# Tuning a minibinder against Peptidase S14

The target is Peptidase S14 from Microvirga, possibly a single domain of the full protein. The binding site combines a loop rich in aromatic residues, the helix that follows it and part of another helix.

Target sequence: MPTVQHIYCSAIISKKMCDALTSYVFSISAAKGGVDEFVVYLVTGGGNPSSGMELYNFFKARPERTTIYNMSSVDSAGVLFFLGFQTRYGVPASSFMVHQTKFSKAPLPEWYSYSDLKKSELELLAVDQKTHRVIASETASKAEAPLSVEDVETAATRTTIYFAEDALRHGFIEGIVTPTMPIQDVFYLTDQYLAGLPD

The starting design, an 80-residue minibinder: GIEIIPIPDDDINPYSGKGLSLVVKIIDILYEEDIRDGREEDEIREVLIPTQGYSLRVIYIVRENGEDINIKIIEEKVDN

Modelled complex:
Amino acid sequence: MPTVQHIYCSAIISKKMCDALTSYVFSISAAKGGVDEFVVYLVTGGGNPSSGMELYNFFKARPERTTIYNMSSVDSAGVLFFLGFQTRYGVPASSFMVHQTKFSKAPLPEWYSYSDLKKSELELLAVDQKTHRVIASETASKAEAPLSVEDVETAATRTTIYFAEDALRHGFIEGIVTPTMPIQDVFYLTDQYLAGLPD
Amino acid sequence: GIEIIPIPDDDINPYSGKGLSLVVKIIDILYEEDIRDGREEDEIREVLIPTQGYSLRVIYIVRENGEDINIKIIEEKVDN
Repeated sequence: MPTVQHIYCSAIISKKMCDALTSYVFSISAAKGGVDEFVVYLVTGGGNPSSGMELYNFFKARPERTTIYNMSSVDSAGVLFFLGFQTRYGVPASSFMVHQTKFSKAPLPEWYSYSDLKKSELELLAVDQKTHRVIASETASKAEAPLSVEDVETAATRTTIYFAEDALRHGFIEGIVTPTMPIQDVFYLTDQYLAGLPD
Repeated sequence: GIEIIPIPDDDINPYSGKGLSLVVKIIDILYEEDIRDGREEDEIREVLIPTQGYSLRVIYIVRENGEDINIKIIEEKVDN
């Protein structure tokens, strides 16, 4: 009988969240003698783009079958995480949000050196370039109306919300599906759970 | 005085890569002019970059050529 591990993830995308999830995937696979499929139920307002990209690459590299459901809102860095999954669904009342990467910890007014400002410019442009390319490439195979890299850049610049039907048309999801979650054996990865872990 | 540099992009955010790229380009131009014009070290320069809905006030301190300069960026709300 196939071993399916369910994970309900409702958290900010952070390095701590990324480390907790990837460690869990390794540990549960060892504890169960292998997992045939991971099923993730995701809600996230986004967070750290590097962690989102890490989760994308991590799940792309997994040998198991991977299925993900957008359960409400998958925003920003969370879109990268979501796109790392082979089978992607959204519930009818779900949405995705894409926007430009920006520093959340750089309050204004603040004095910057020119050198630091230039470094920040290069870093932000590189993150956006990688993000736009991932979104365009991963959605294209499932899309009836594929988004080019340029389309994604425009959508991000304007801050675009894709409701379930638009997300389906553009290939973020392959179906609008309400899941039936199991009664037990669901790992709950929440901001509260993460707050209890050592830094 | 304040220089006003018109910018067509509606969604300039100084925290974004595009916003920083624009600010850097404007400073590069003005700093080259400052050096050419012989402006004094430690002179404070201000540039206003209007966008839709707000303005970016960029403040920097003139330094000797080759020295790293200090820059402050302030978002100022534009009246309705």

The binder meets this site mainly through its first helix, the loop before that helix, and its fourth strand with the loop leading into it. All structures and outcomes here are computed predictions, and none comes from an experiment. Each round mutates the template, meaning the best design so far.

1. What happens with Tyr15→Thr and Ser16→Gly, in a binder loop where the tyrosine rests on target Phe103 and the serine on target Gln100? The pair scores below the template, and the model cannot place the binder with confidence. Losing an aromatic ring and loosening the loop with glycine could both contribute.

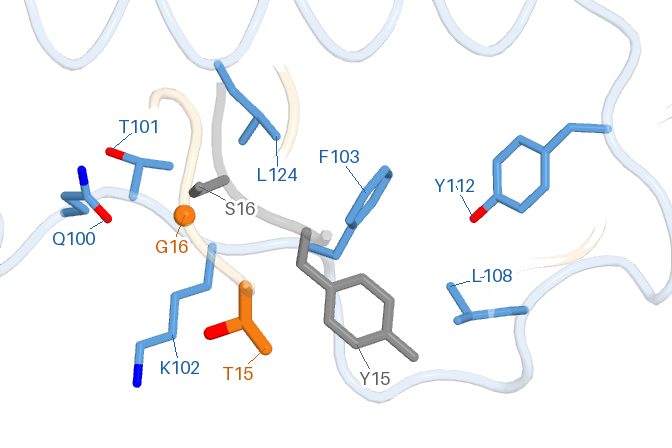
Tyr15→Thr and Ser16→Gly near target Gln100 and Phe103, with old side chains in gray, new ones in orange and target residues in blue. Here and below, any dashes link polar atoms that lie close in one sampled model; a bond that most other predictions lack is treated as absent in the text.

2. Binder Leu20, in the first helix, lies against target Leu117, Ser120 and Glu121, so what does Leu20→Val do? It is predicted to weaken binding, and no reliable complex emerges. Valine is shorter and less suited to helices, so it may fill this space poorly.

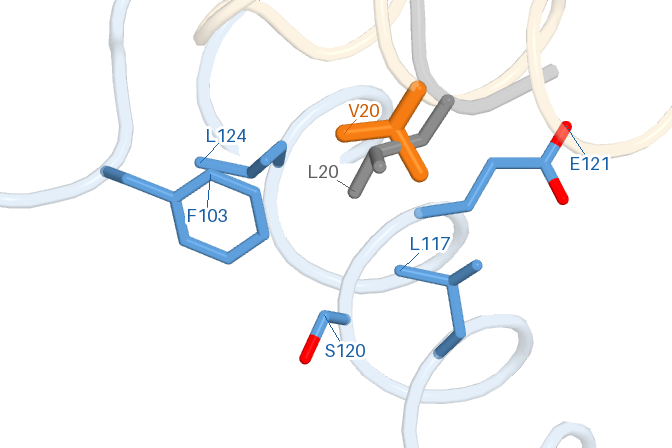
Leu20→Val beside target Leu117, Ser120, Glu121 and Leu124.

3. How does Tyr15→Phe fare, removing the hydroxyl from the ring that meets target Phe103? It scores about level with the template, which stays. Binder Phe15 keeps that contact, and its backbone hydrogen bonds to the backbone of Phe103. The hydroxyl appears dispensable.

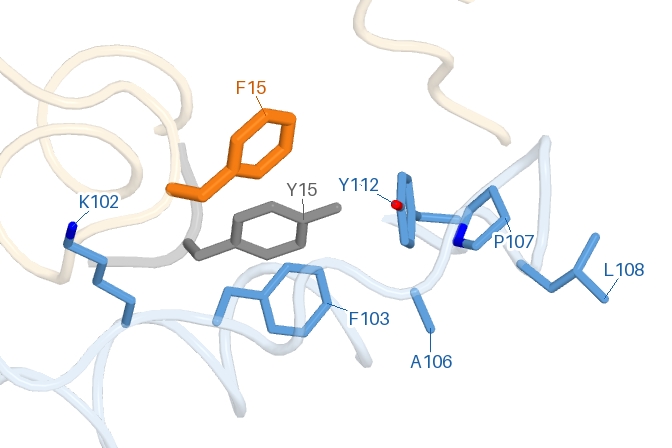
Tyr15→Phe with target Phe103, Leu108 and Tyr112.

4. What about Tyr15→Ile, again opposite target Phe103, together with Ser21→Trp, at a helix serine that hydrogen bonds to target Glu121? By the model, this variant is less likely to bind, and its placement is uncertain. Isoleucine lacks a flat ring, while tryptophan may crowd a small polar site. Either could be responsible.

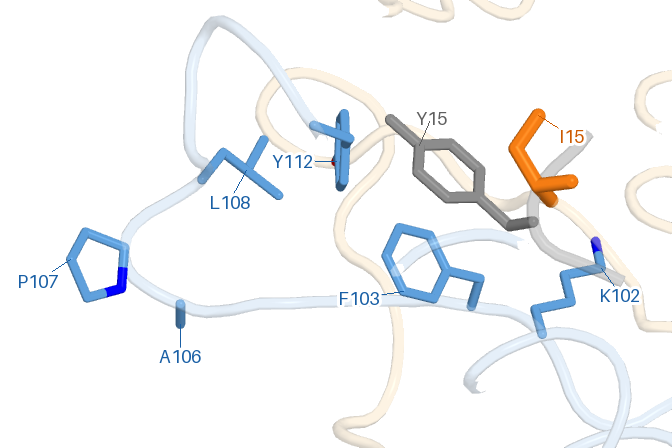
Tyr15→Ile near target Phe103, Leu108 and Tyr112.

5. Binder Leu20 sits on the target helix, and Asp68, in a binder loop, hydrogen bonds to target Ser115 and the backbone of Tyr114. What follows from Leu20→Asn with Asp68→Arg? Predicted binding weakens, with no dependable arrangement of the chains. Asparagine removes hydrophobic surface, and arginine probably cannot accept hydrogen bonds at the start of the target helix as aspartate does, but the effects are not separated.

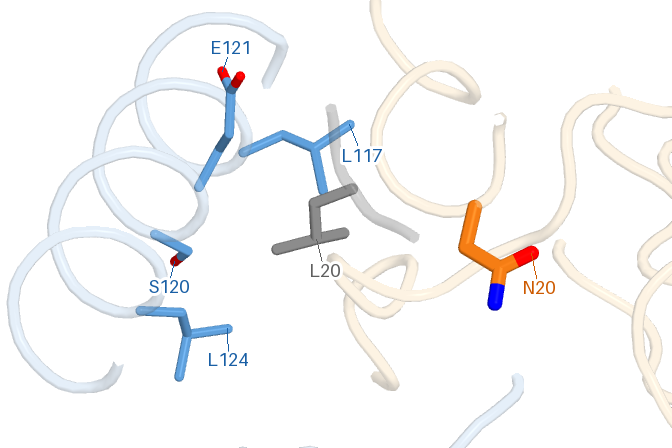
Leu20→Asn, overlaid on the template's pose, with target Leu117, Ser120 and Glu121.

6. On the binder's fourth strand, Ile73 touches target Leu117. What is the effect of Ile73→Asn? The mutation is predicted to impair binding and leaves the binding geometry unresolved. A polar amide is probably a poor partner for leucine.

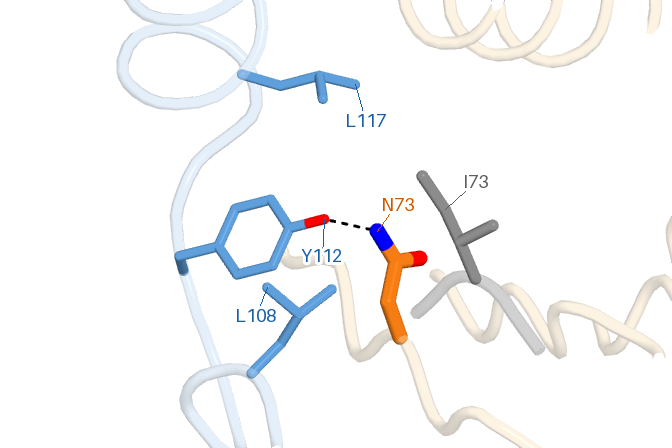
Ile73→Asn among target Leu108, Tyr112 and Leu117.

7. What does Tyr15→Trp do, enlarging the ring beside target Phe103? It scores above the starting design and becomes the template. Binder Trp15 lies against Phe103, shares a backbone hydrogen bond with it and also reaches target Lys105. Elsewhere, binder Asp68 gains a hydrogen bond to target Ser113 and binder Glu75 meets Lys105, while binder Leu20 loses touch with target Leu117. The broader ring plausibly covers more of the target loop.

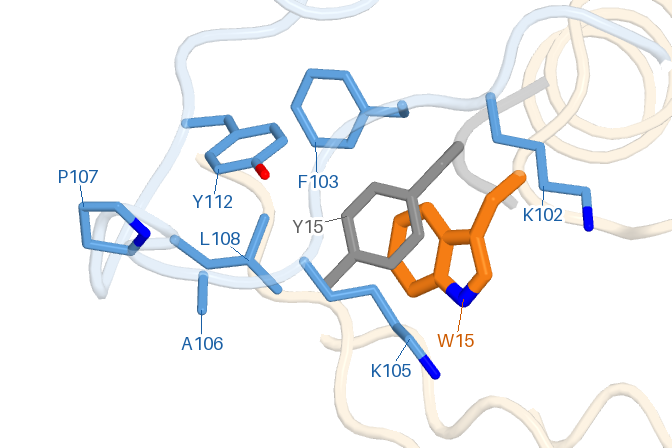
Tyr15→Trp with target Phe103, Lys105 and Tyr112.

8. Binder loop residue Asn13 touches target Lys102, and binder strand residue Glu75 forms a salt bridge with target Lys105. How do Asn13→Arg and Glu75→Lys compare? Together they score below the template. Neither new residue holds a lasting contact, and Trp15 loses Lys105, although Leu20 regains target Leu117. The added positive charges may be repelled by the target's lysines.

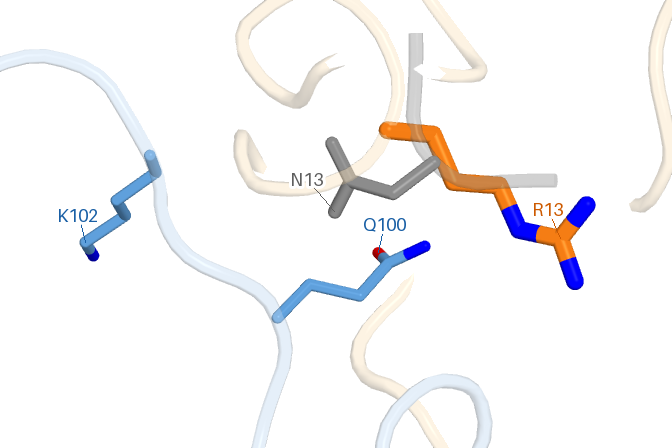
Asn13→Arg near target Gln100 and Lys102.

9. What if Trp15→Asp replaces the ring lying on target Phe103 and Lys105 with an acid? The model finds this design far less likely to bind and gives it no convincing position. A negative charge near Lys105 apparently cannot substitute for aromatic surface.

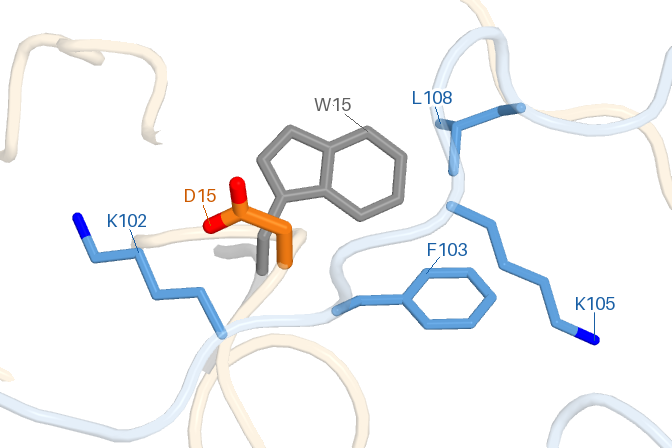
Trp15→Asp beside target Lys102, Phe103 and Lys105.

10. How does Trp15→Leu do at that same spot, paired with Lys18→Val at a helix lysine that forms a salt bridge with target Glu153? The variant scores far below the template, without a trustworthy bound structure. Leucine may be a poor stand-in for a ring, though the missing charge pair could also matter.

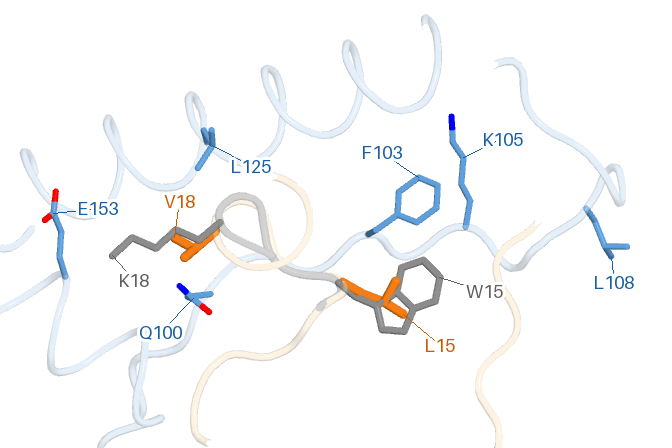
Trp15→Leu and Lys18→Val with target Phe103, Lys105 and Glu153.

11. Binder Val24, in the first helix, touches target Tyr114 and Leu117, while Gly66, in a binder loop, has no consistent partner. What comes of Val24→Leu with Gly66→Ile? The pair is predicted to strengthen binding, and both enter the template. Leu24 keeps the old contacts and extends to target Lys118 and Glu121, and Ile66 settles against Tyr114. Trp15 also gains target Tyr112, while Asp68 loses hydrogen bonds to target Ser113 and the backbone of Tyr114 and Ser115. Fuller hydrophobic packing around Tyr114 likely outweighs that loss, though neither mutation can be credited alone.

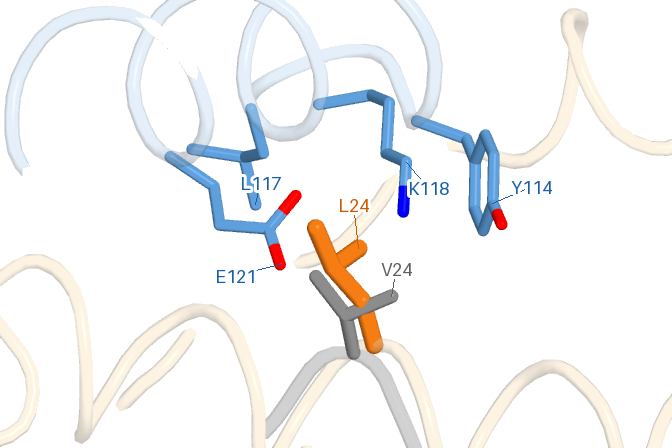
Val24→Leu facing target Tyr114, Leu117, Lys118 and Glu121.

12. With Leu24 seated among target Tyr114, Leu117, Lys118 and Glu121, what does Leu24→Phe change? Predicted binding becomes much weaker. The ring touches the same residues, but binder Ser21 loses its packing against Glu121, as do binder Ile27 and Asp28 against Tyr114. Binder Ile69 gains contact with Tyr114, and binder Lys72 a salt bridge to target Glu110. The bulkier side chain may wedge the helices apart.

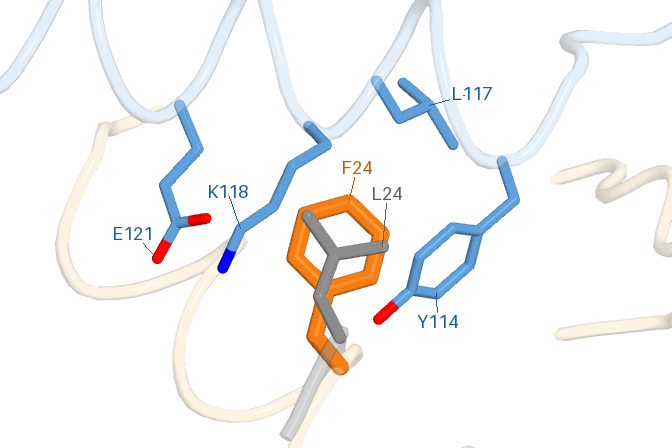
Leu24→Phe amid target Tyr114, Leu117, Lys118 and Glu121.

13. Binder Leu20 now contacts target Ser120 and Glu121, and Glu67, in a binder loop, only grazes target Ser113, Tyr114 and Ser115. Where do Leu20→Pro and Glu67→Asn land? They score far below the template, and the model settles on no clear complex. Proline could distort the first helix, although its effect is not isolated.

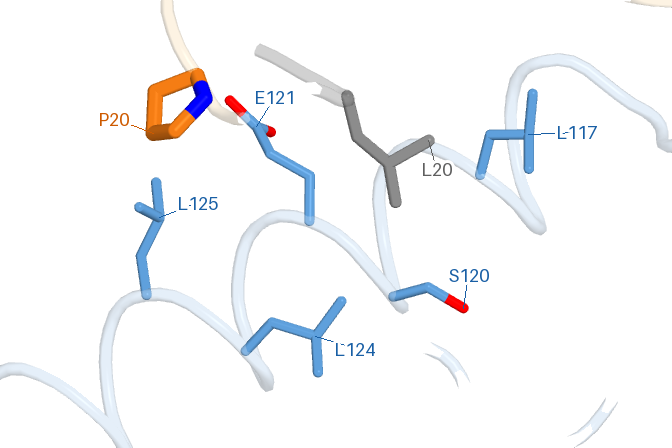
Leu20→Pro, superimposed on the template's pose, near target Ser120, Glu121 and Leu124.

14. What results from Leu24→Tyr, at the position facing target Tyr114 and Leu117, plus Glu67→Val at that lightly engaged loop site? The combination is predicted to impair binding severely, leaving no reliable contacts to inspect. This fits round 12's suggestion that a ring is too bulky at position 24, though valine may contribute.

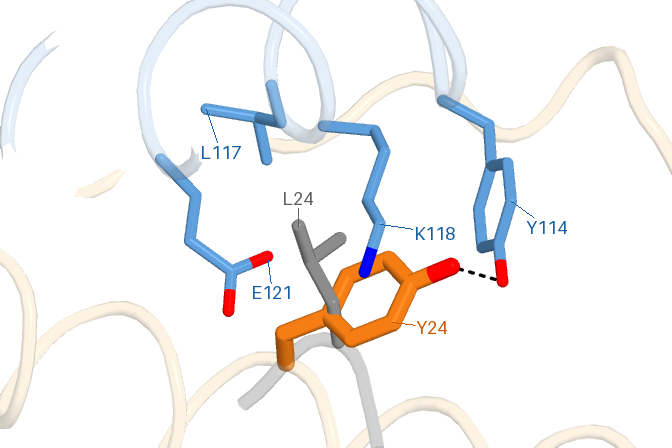
Leu24→Tyr with target Tyr114, Leu117, Lys118 and Glu121.

15. Binder Lys72, on the fourth strand, lies along target Pro109, Glu110 and Trp111. Does Lys72→Met make a difference? Predicted binding is essentially unchanged, so the template keeps lysine. Methionine touches the same residues, and binder Ile69 picks up packing with target Tyr114. A long side chain seems to matter more here than its charge.

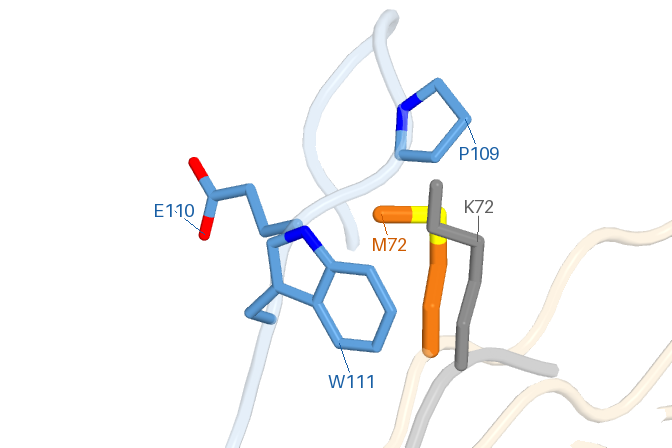
Lys72→Met alongside target Pro109, Glu110 and Trp111.

16. On the same strand, Asn70 rests against target Trp111, so how does Asn70→Met fare? It is predicted to improve binding and is carried forward. Met70 retains Trp111 and adds target Tyr112 and Ser113. Its flexible, nonpolar side chain probably suits the tryptophan surface better than a short amide.

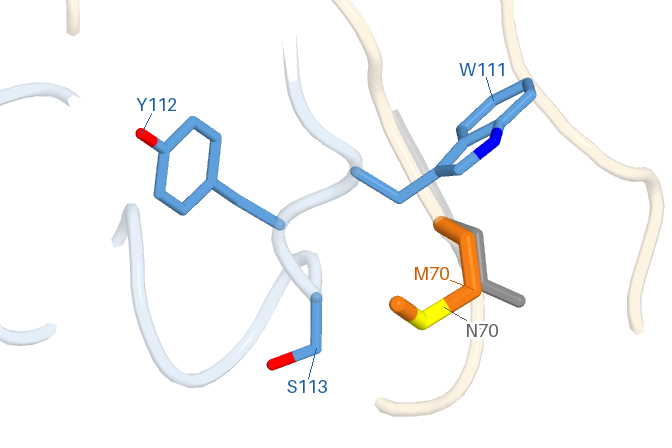
Asn70→Met next to target Trp111, Tyr112 and Ser113.

The best design overall combines Tyr15→Trp, Val24→Leu, Gly66→Ile and Asn70→Met. It scores far above the start, and its interface is predicted with confidence.

Final sequence: GIEIIPIPDDDINPWSGKGLSLVLKIIDILYEEDIRDGREEDEIREVLIPTQGYSLRVIYIVRENIEDIMIKIIEEKVDN

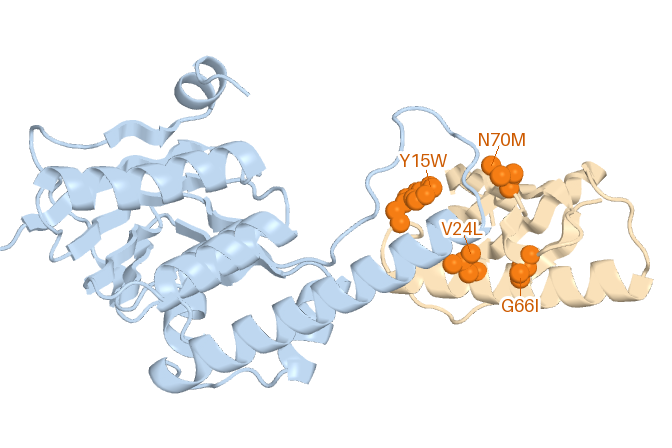
The final complex, with the target in pale blue, the binder in pale orange and side chains that differ from the start as orange spheres.

The predictions favor an aromatic residue at binder position 15, with tryptophan the best tried, against target Phe103 and Lys105. In the first helix they favor leucine at 20 and a medium-sized aliphatic residue at 24, where leucine, paired with isoleucine at 66, helps enclose target Tyr114. On the fourth strand they favor methionine at 70 against target Trp111 and isoleucine over asparagine at 73, while 72 accepts lysine or methionine.

The best model also keeps polar links: binder Lys18 to target Glu153, binder Ser21 to target Glu121, binder Asp28 to target Tyr114, and backbone hydrogen bonds from binder Ile69 and Ile71 to target Tyr114 and Tyr112. None of these is tested alone. The predictions argue most directly against aspartate at 15, valine at 20, phenylalanine at 24 and asparagine at 73. Paired mutations also suggest avoiding other nonaromatic residues at 15, asparagine or proline at 20, and positive charges facing target Lys102 and Lys105.